The target is a CdiI immunity protein domain-containing protein from Enterobacterales: MINFEQHKNIVEDFVEQYYPLAQSLMLDSYIDPEAYYSNYQMLLEAMNKLPEHPECFLEWLLEEDAALYINMMELVVIARTIHNVFEQVTP

The starting design is a 94-residue minibinder: KKEKRKKVLKILVNRLLNFFENFIEGIEKNPDPSVKAVRIALKKFDQAIKEFFSFSGEDDLPEASDEVKKVRKQLERLLERAEEEEERERERER

Predicted starting complex, target first:
């Protein structure tokens, strides 16, 4: 049984912690290679620990807090893009 | 309800456009931009757009579709430039 408010709180904490990190990783890939790799691994581990979001929760979140939904979806796209680029291109 | 979903989808598309514009700018700052990275970014752009429209339940959003096409074309032109520059550098090294 999924508690939507509990899930929302998890998403809020995740976005607050990792959204700036994800944007930084996409803009400045060569500032510090060791820090870049460490930050990428933190983001990947965080994405793996994030609970799966069933469609009904995502539909609810869009109506409940559209701004949070937007930031979460953007973060997911950023994380997936970085992951695939990193696998294909070594910094 | 339907109008709210359209507004959210438009915001998401604008965020996606800004994200990929920043990604392109970051690649252009790199003195040796990777053709592979640009090609992957284009694929991820297409995947993200498809995912946003599928989840939102919108099959067709004309205003967003036109803006998406414009940015996609910019990415394609960036890819073409990167491929041409890579080919020129290879020819010079011969």
């Amino acid at each position: 049984m999924i508690n939507f408010e509990q899930h929302k709180n998890i998403v809020e904490d995740f976005v607050e912690q990792y959204y700036p990190l994800a944007q930084s990783l996409m803009l400045d890939s060569y500032i510090d290679p060791e820090a870049y790799y460490s930050n990428y691994q933190m983001l990947l581990e965080a994405m793996n620990k994030l609970p799966e979001h069933p469609e009904c929760f995502l539909e609810w979140l869009l109506e409940e807090d559209a701004a949070l939904y937007i930031n979460m979806m953007e973060l997911v796209v950023i994380a997936r893009t970085i992951h695939n680029v990193f696998e294909q291109v070594t910094p | 309800k339907k109008e709210k979903r359209k507004k959210v989808l438009k915001i998401l598309v604008n965020r996606l456009l800004n994200f990929f514009e920043n990604f392109i700018e970051g690649i252009e700052k790199n003195p040796d931009p990777s053709v592979k990275a640009v090609r992957i970014a284009l694929k991820k752009f297409d995947q993200a757009i498809k995912e946003f429209f599928s989840f939102s339940g919108e099959d067709d959003l004309p205003e967003a579709s036109d803006e998406v096409k414009k940015v996609r074309k910019q990415l394609e032109r960036l890819l073409e430039r990167a491929e041409e520059e890579e080919e020129r550098e290879r020819e010079r090294e011969r």

The site is mostly helical. Target residues L62, Y69, I70, M73 and V77 form a hydrophobic strip, bordered by the charged E63, E74 and R80, while M26, L27, the D28–Y30 loop and V85 lie toward the far end. The binder meets this surface with helices 1 and 2. All structures and effects here come from a prediction model, so real binding may differ. Mutations are always in the binder, and each variant is made from and compared with the running best.

A48G removes a helix 2 methyl group that rests on target V77. The mutation is expected to help, and becomes the running best. Glycine only grazes V77 and T81, but the pose shifts: binder L12 reaches target E74, and binder F19 trades T81 for L27. The smaller residue may let the helices settle differently.

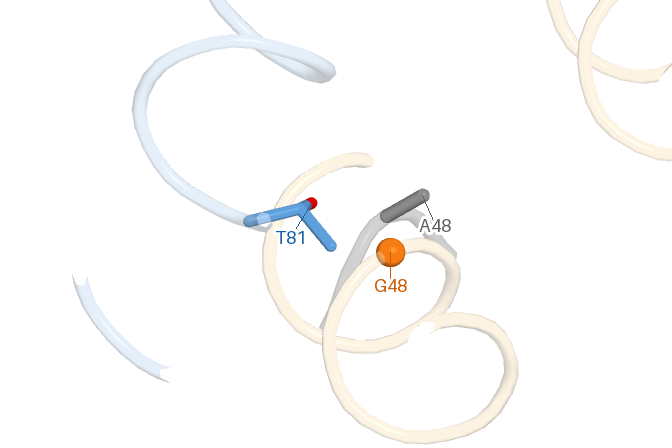
A48G near target T81, with the old binder overlaid on the new pose and, as in all close-ups, the old side chain gray, the new orange and target residues blue. Here and below, any dashes link polar atoms that lie close in one sampled model; the text goes by what most predictions agree on, which may be fewer bonds.

V8A/I40F changes a helix 1 valine lying against target L62, Y69 and I70, and a helix 2 isoleucine with no stable contact in this pose. Predicted binding is improved, and both are carried forward. A8 keeps Y69 and I70, binder R5 picks up L62, and F40 reaches target Y30, Y36 and V85. The added aromatic packing is a plausible cause, though neither mutation is tested alone.

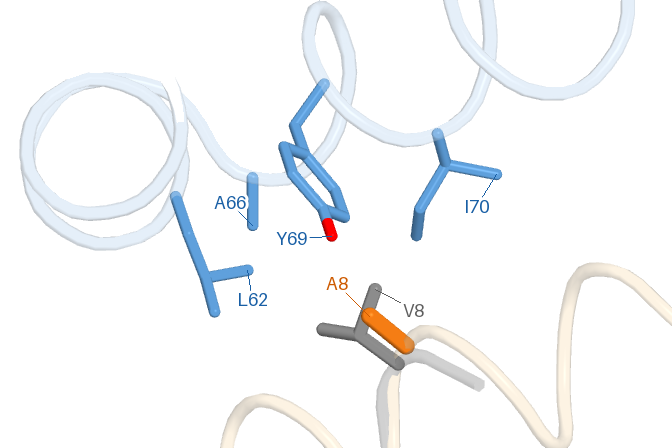
V8A with target L62, A66, Y69 and I70.

G26K puts a lysine on helix 1 where glycine makes no lasting target contact. Predicted binding is unchanged, so glycine stays. The lysine finds no partner either, which probably explains the indifference.

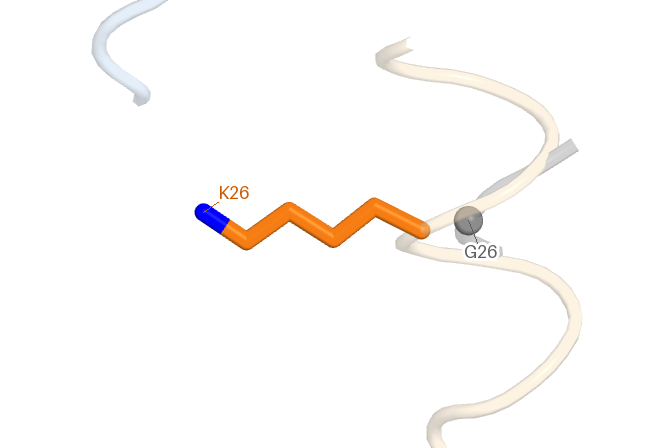
G26K, with no target residue close enough to draw.

K4R/L16H alters two helix 1 residues: K4 touches target L62 and forms a salt bridge with E63, and L16 sits on V77. The predicted effect is negative, and the pair is dropped. Arginine preserves the lysine's contacts, but histidine leaves V77 and merely brushes M26, while binder L12 and R15 lose some of their packing. A polar ring may suit this hydrophobic spot poorly.

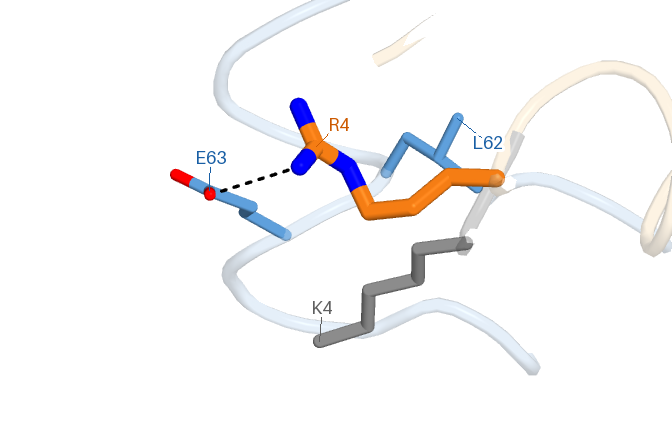
K4R with target L62 and E63.

F19Y adds a hydroxyl to the helix 1 ring that lies against target Q23, M26, L27 and I78. This is expected to help, and joins the running best. Tyrosine retains that packing and adds a hydrogen bond to target E74, so the gain likely comes from giving a nearby carboxylate a polar partner.

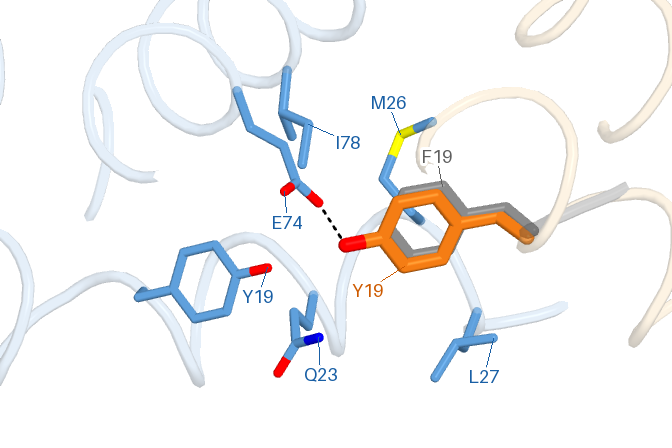
F19Y among target Y19, Q23, M26, L27, E74 and I78.

Y19N/E51D shortens that tyrosine and a helix 2 glutamate, which contacts target R80 and T81 and hydrogen-bonds to N84. Predicted binding is reduced, and neither is kept. N19 touches only L27, without the E74 bond, whereas D51 still meets R80 and hydrogen-bonds to T81 and N84. More contact is lost at position 19, but either mutation could be responsible.

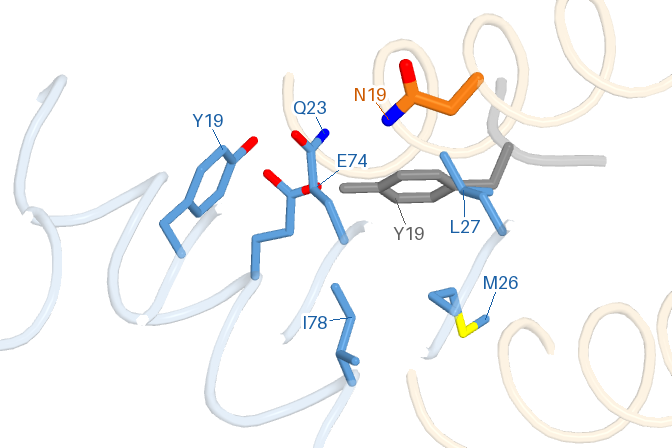
Y19N among target Y19, Q23, M26, L27, E74 and I78.

Q47R/F55L acts on helix 2, where Q47 lies along target T81, N84 and V85 with a hydrogen bond to Q88, and F55 covers M73 and V77. The predicted effect is neutral, and the running best stands. R47 keeps N84 and V85, and L55 keeps M73, suggesting that the other contacts are dispensable.

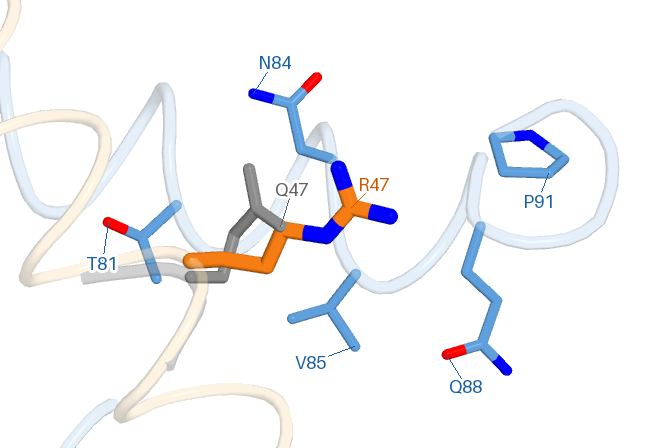
Q47R with target T81, N84, V85, Q88 and P91.

I11L/L12H changes helix 1 neighbors, I11 resting on target I70 and L12 on M73 and E74. The pair is expected to hurt badly and is discarded. L11 still touches I70. H12 contacts I70 and M73 and hydrogen-bonds to the I70 backbone, while binder A8 loses I70. One polar bond may not repay the cost of burying histidine on the hydrophobic strip, although I11L could contribute.

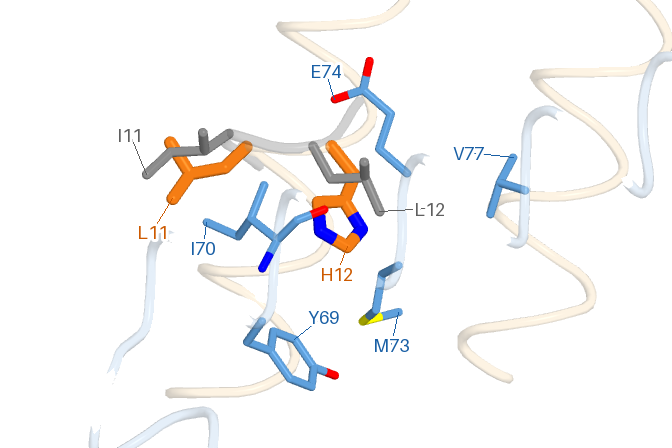
L12H and I11L with target Y69, I70, M73, E74 and V77.

K4R, now alone, replaces the lysine beside target L62 and E63. Predicted binding stays about the same, and lysine remains. Arginine reproduces the packing and salt bridge, so either positive side chain seems to serve. This points to L16H as the liability in the earlier pair, though that background lacked F19Y.

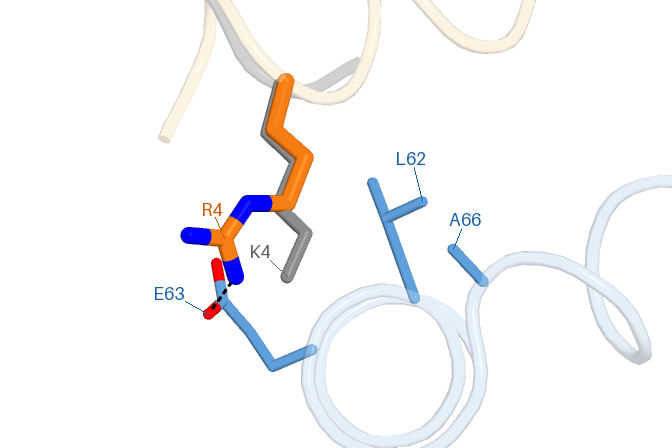
K4R with target L62, E63 and A66.

F55V shrinks the helix 2 residue covering target M73 and V77. Little effect is expected, and it is not adopted. Valine reaches both residues, so a modest hydrophobic side chain appears sufficient.

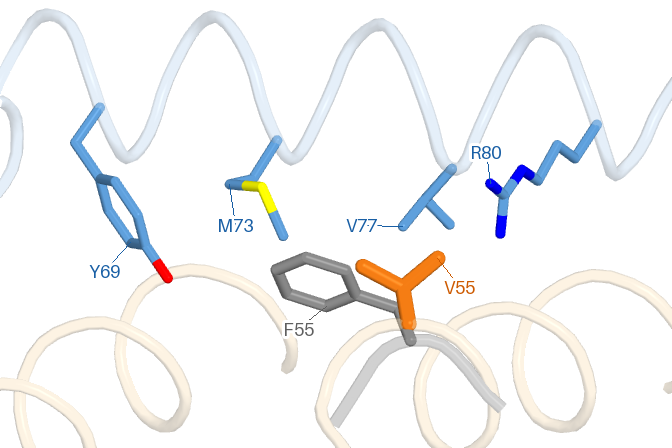
F55V with target Y69, M73, V77 and R80.

A8D/L12A replaces the helix 1 alanine on target Y69 and I70 and the leucine on M73 and E74. Predicted binding is sharply reduced, and both are dropped. D8 touches L62 and I70, A12 scarcely reaches I70 and M73, and binder K4 loses its salt bridge to E63. A charge against the hydrophobic strip and a gap where leucine sat could each be costly. Both variants that remove L12 fare very poorly, but each carries a second mutation.

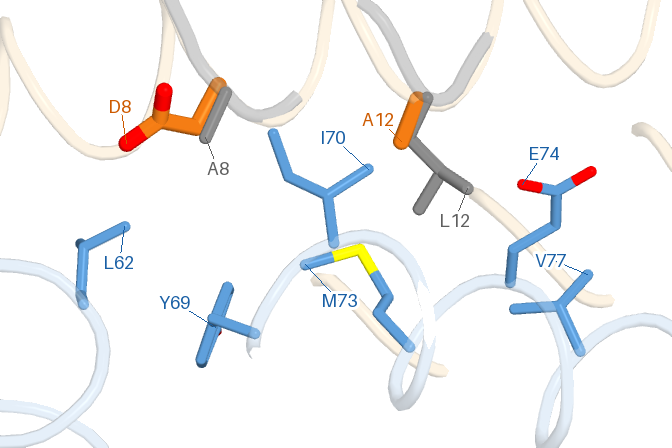
A8D and L12A with target L62, Y69, I70, M73, E74 and V77.

F23N/A37S changes one residue on each helix, both only skimming target S29. The predicted effect is positive, and the pair enters the running best. N23 hydrogen-bonds to the backbone of target M26, and S37 to that of S29. Binder N22 also gains L27, and F40 packs against V85 and F86. Exposed backbone around this loop probably suits small polar side chains, though the credit cannot be divided.

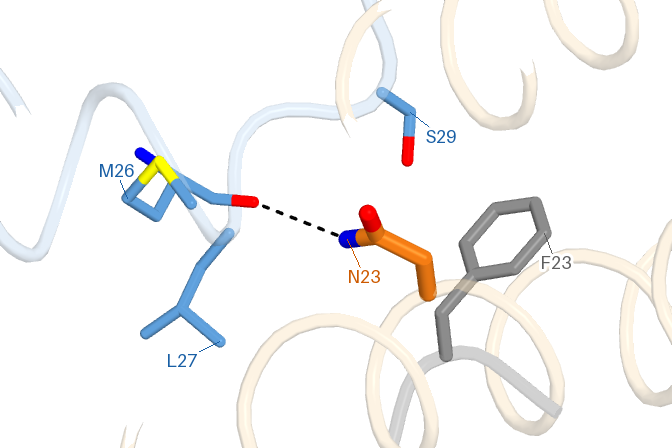
F23N with target M26, L27 and S29.

K36N shortens a helix 2 lysine that leans on target Y30. Predicted binding is essentially unchanged, and lysine is retained. Asparagine makes no steady contact, implying that this touch on Y30 contributes little.

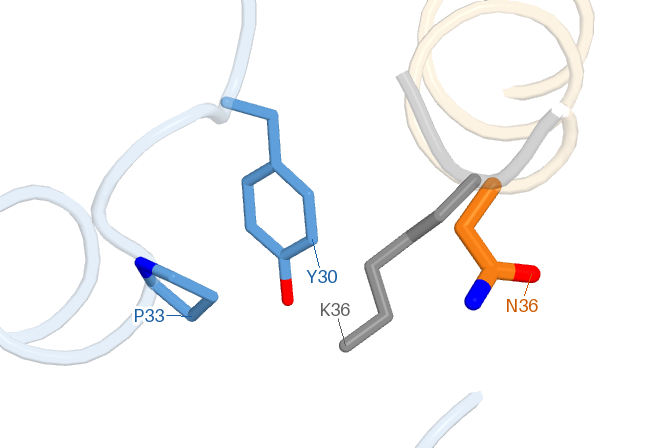
K36N with target Y30 and P33.

G48A/F55L restores alanine where glycine grazes target V77 and T81, and trims the phenylalanine on M73 and V77. The pair is expected neither to help nor to hurt, and is set aside. A48 meets T81, L55 holds both of its partners, and binder K44 gains a hydrogen bond to target Y36. Glycine's early advantage may no longer apply in this background, unless the leucine masks it.

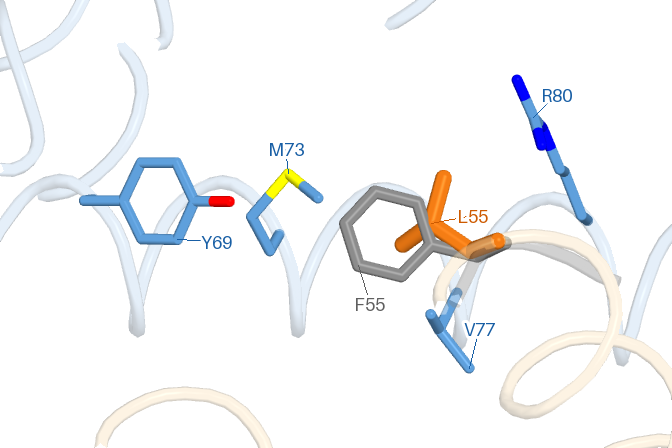
F55L with target Y69, M73, V77 and R80.

Y19S/K36Q replaces the lysine on target Y30 and the binder tyrosine, which now hydrogen-bonds to Q23 and E74 and packs against them and M26, L27 and I78. Predicted binding holds level, leaving the running best as it is. Q36 keeps Y30, but S19 touches only M26. Binder N23 moves its hydrogen bonding from the M26 backbone to that of L27 and D28, which may compensate. The tyrosine's contacts are apparently not indispensable.

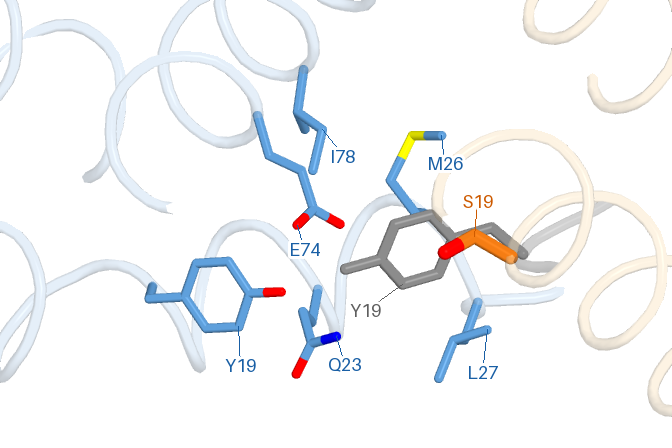
Y19S among target Y19, Q23, M26, L27, E74 and I78.

Y19F removes only the hydroxyl through which that same tyrosine bonds to target Q23 and E74. The predicted effect is strongly negative, so tyrosine stays. Phenylalanine keeps most of the packing but loses I78 and the hydrogen bonds. Since serine is tolerated without those bonds, their loss is not the whole explanation. A large nonpolar ring may crowd Q23 and E74 away from water while offering no polar partner.

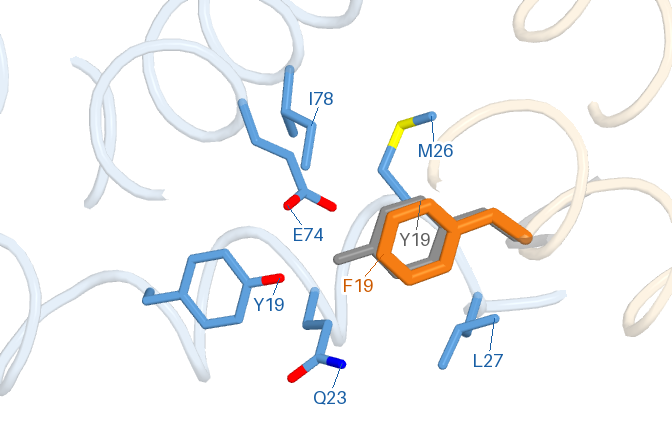
Y19F among target Y19, Q23, M26, L27, E74 and I78.

F20Y adds a hydroxyl to a helix 1 ring touching target M26. No real change in binding is predicted, and it is not kept. Tyrosine makes the same contact, and its hydroxyl appears to find no target partner.

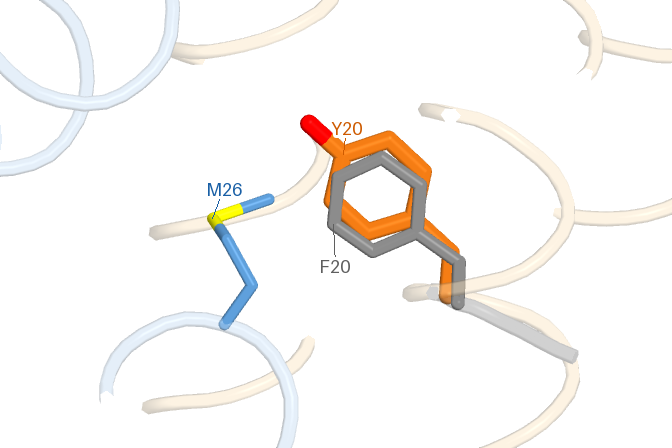
F20Y with target M26.

The best design overall carries V8A/F19Y/F23N/A37S/I40F/A48G. Its predicted binding is far better than that of the starting design, and its interface is modelled with confidence: KKEKRKKALKILVNRLLNYFENNIEGIEKNPDPSVKSVRFALKKFDQGIKEFFSFSGEDDLPEASDEVKKVRKQLERLLERAEEEEERERERER

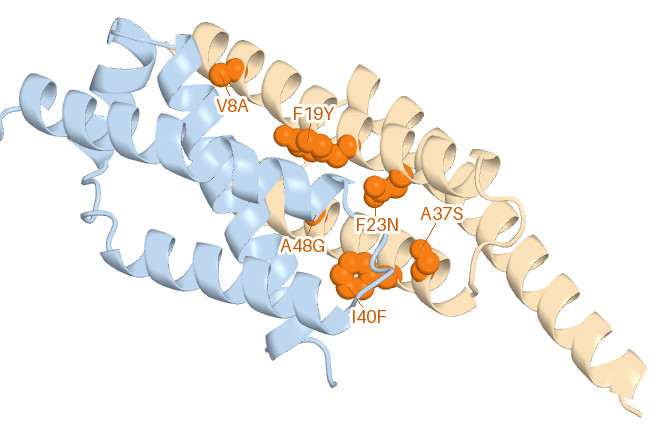
The final complex, with the target pale blue, the binder pale orange and side chains that differ from the start as orange spheres.

Against this target, the predictions favor nonpolar cover on the strip from Y69 to V77, with alanine at binder position 8 and leucines at 12 and 16. Variants that put histidine or a charge here, or cut L12 down to alanine, all fare worse. At position 19 they favor tyrosine, bonded to target Q23 and E74, and clearly disfavor phenylalanine, while serine is tolerated in the one pairing tried. At the far end, the favored combination is F40 against target Y30, Y36, V85 and F86, with small polar residues at 23 and 37 bonding to the backbone in and beside the loop.

Around this core, the best design pairs binder K4 with target E63, R15 with E74 and E51 with R80, and arginine serves equally at position 4. Position 48 accepts glycine or, in a later background, alanine, and position 55 takes phenylalanine, leucine or valine. The substitutions tried at 20, 26, 36 and 47 make little predicted difference.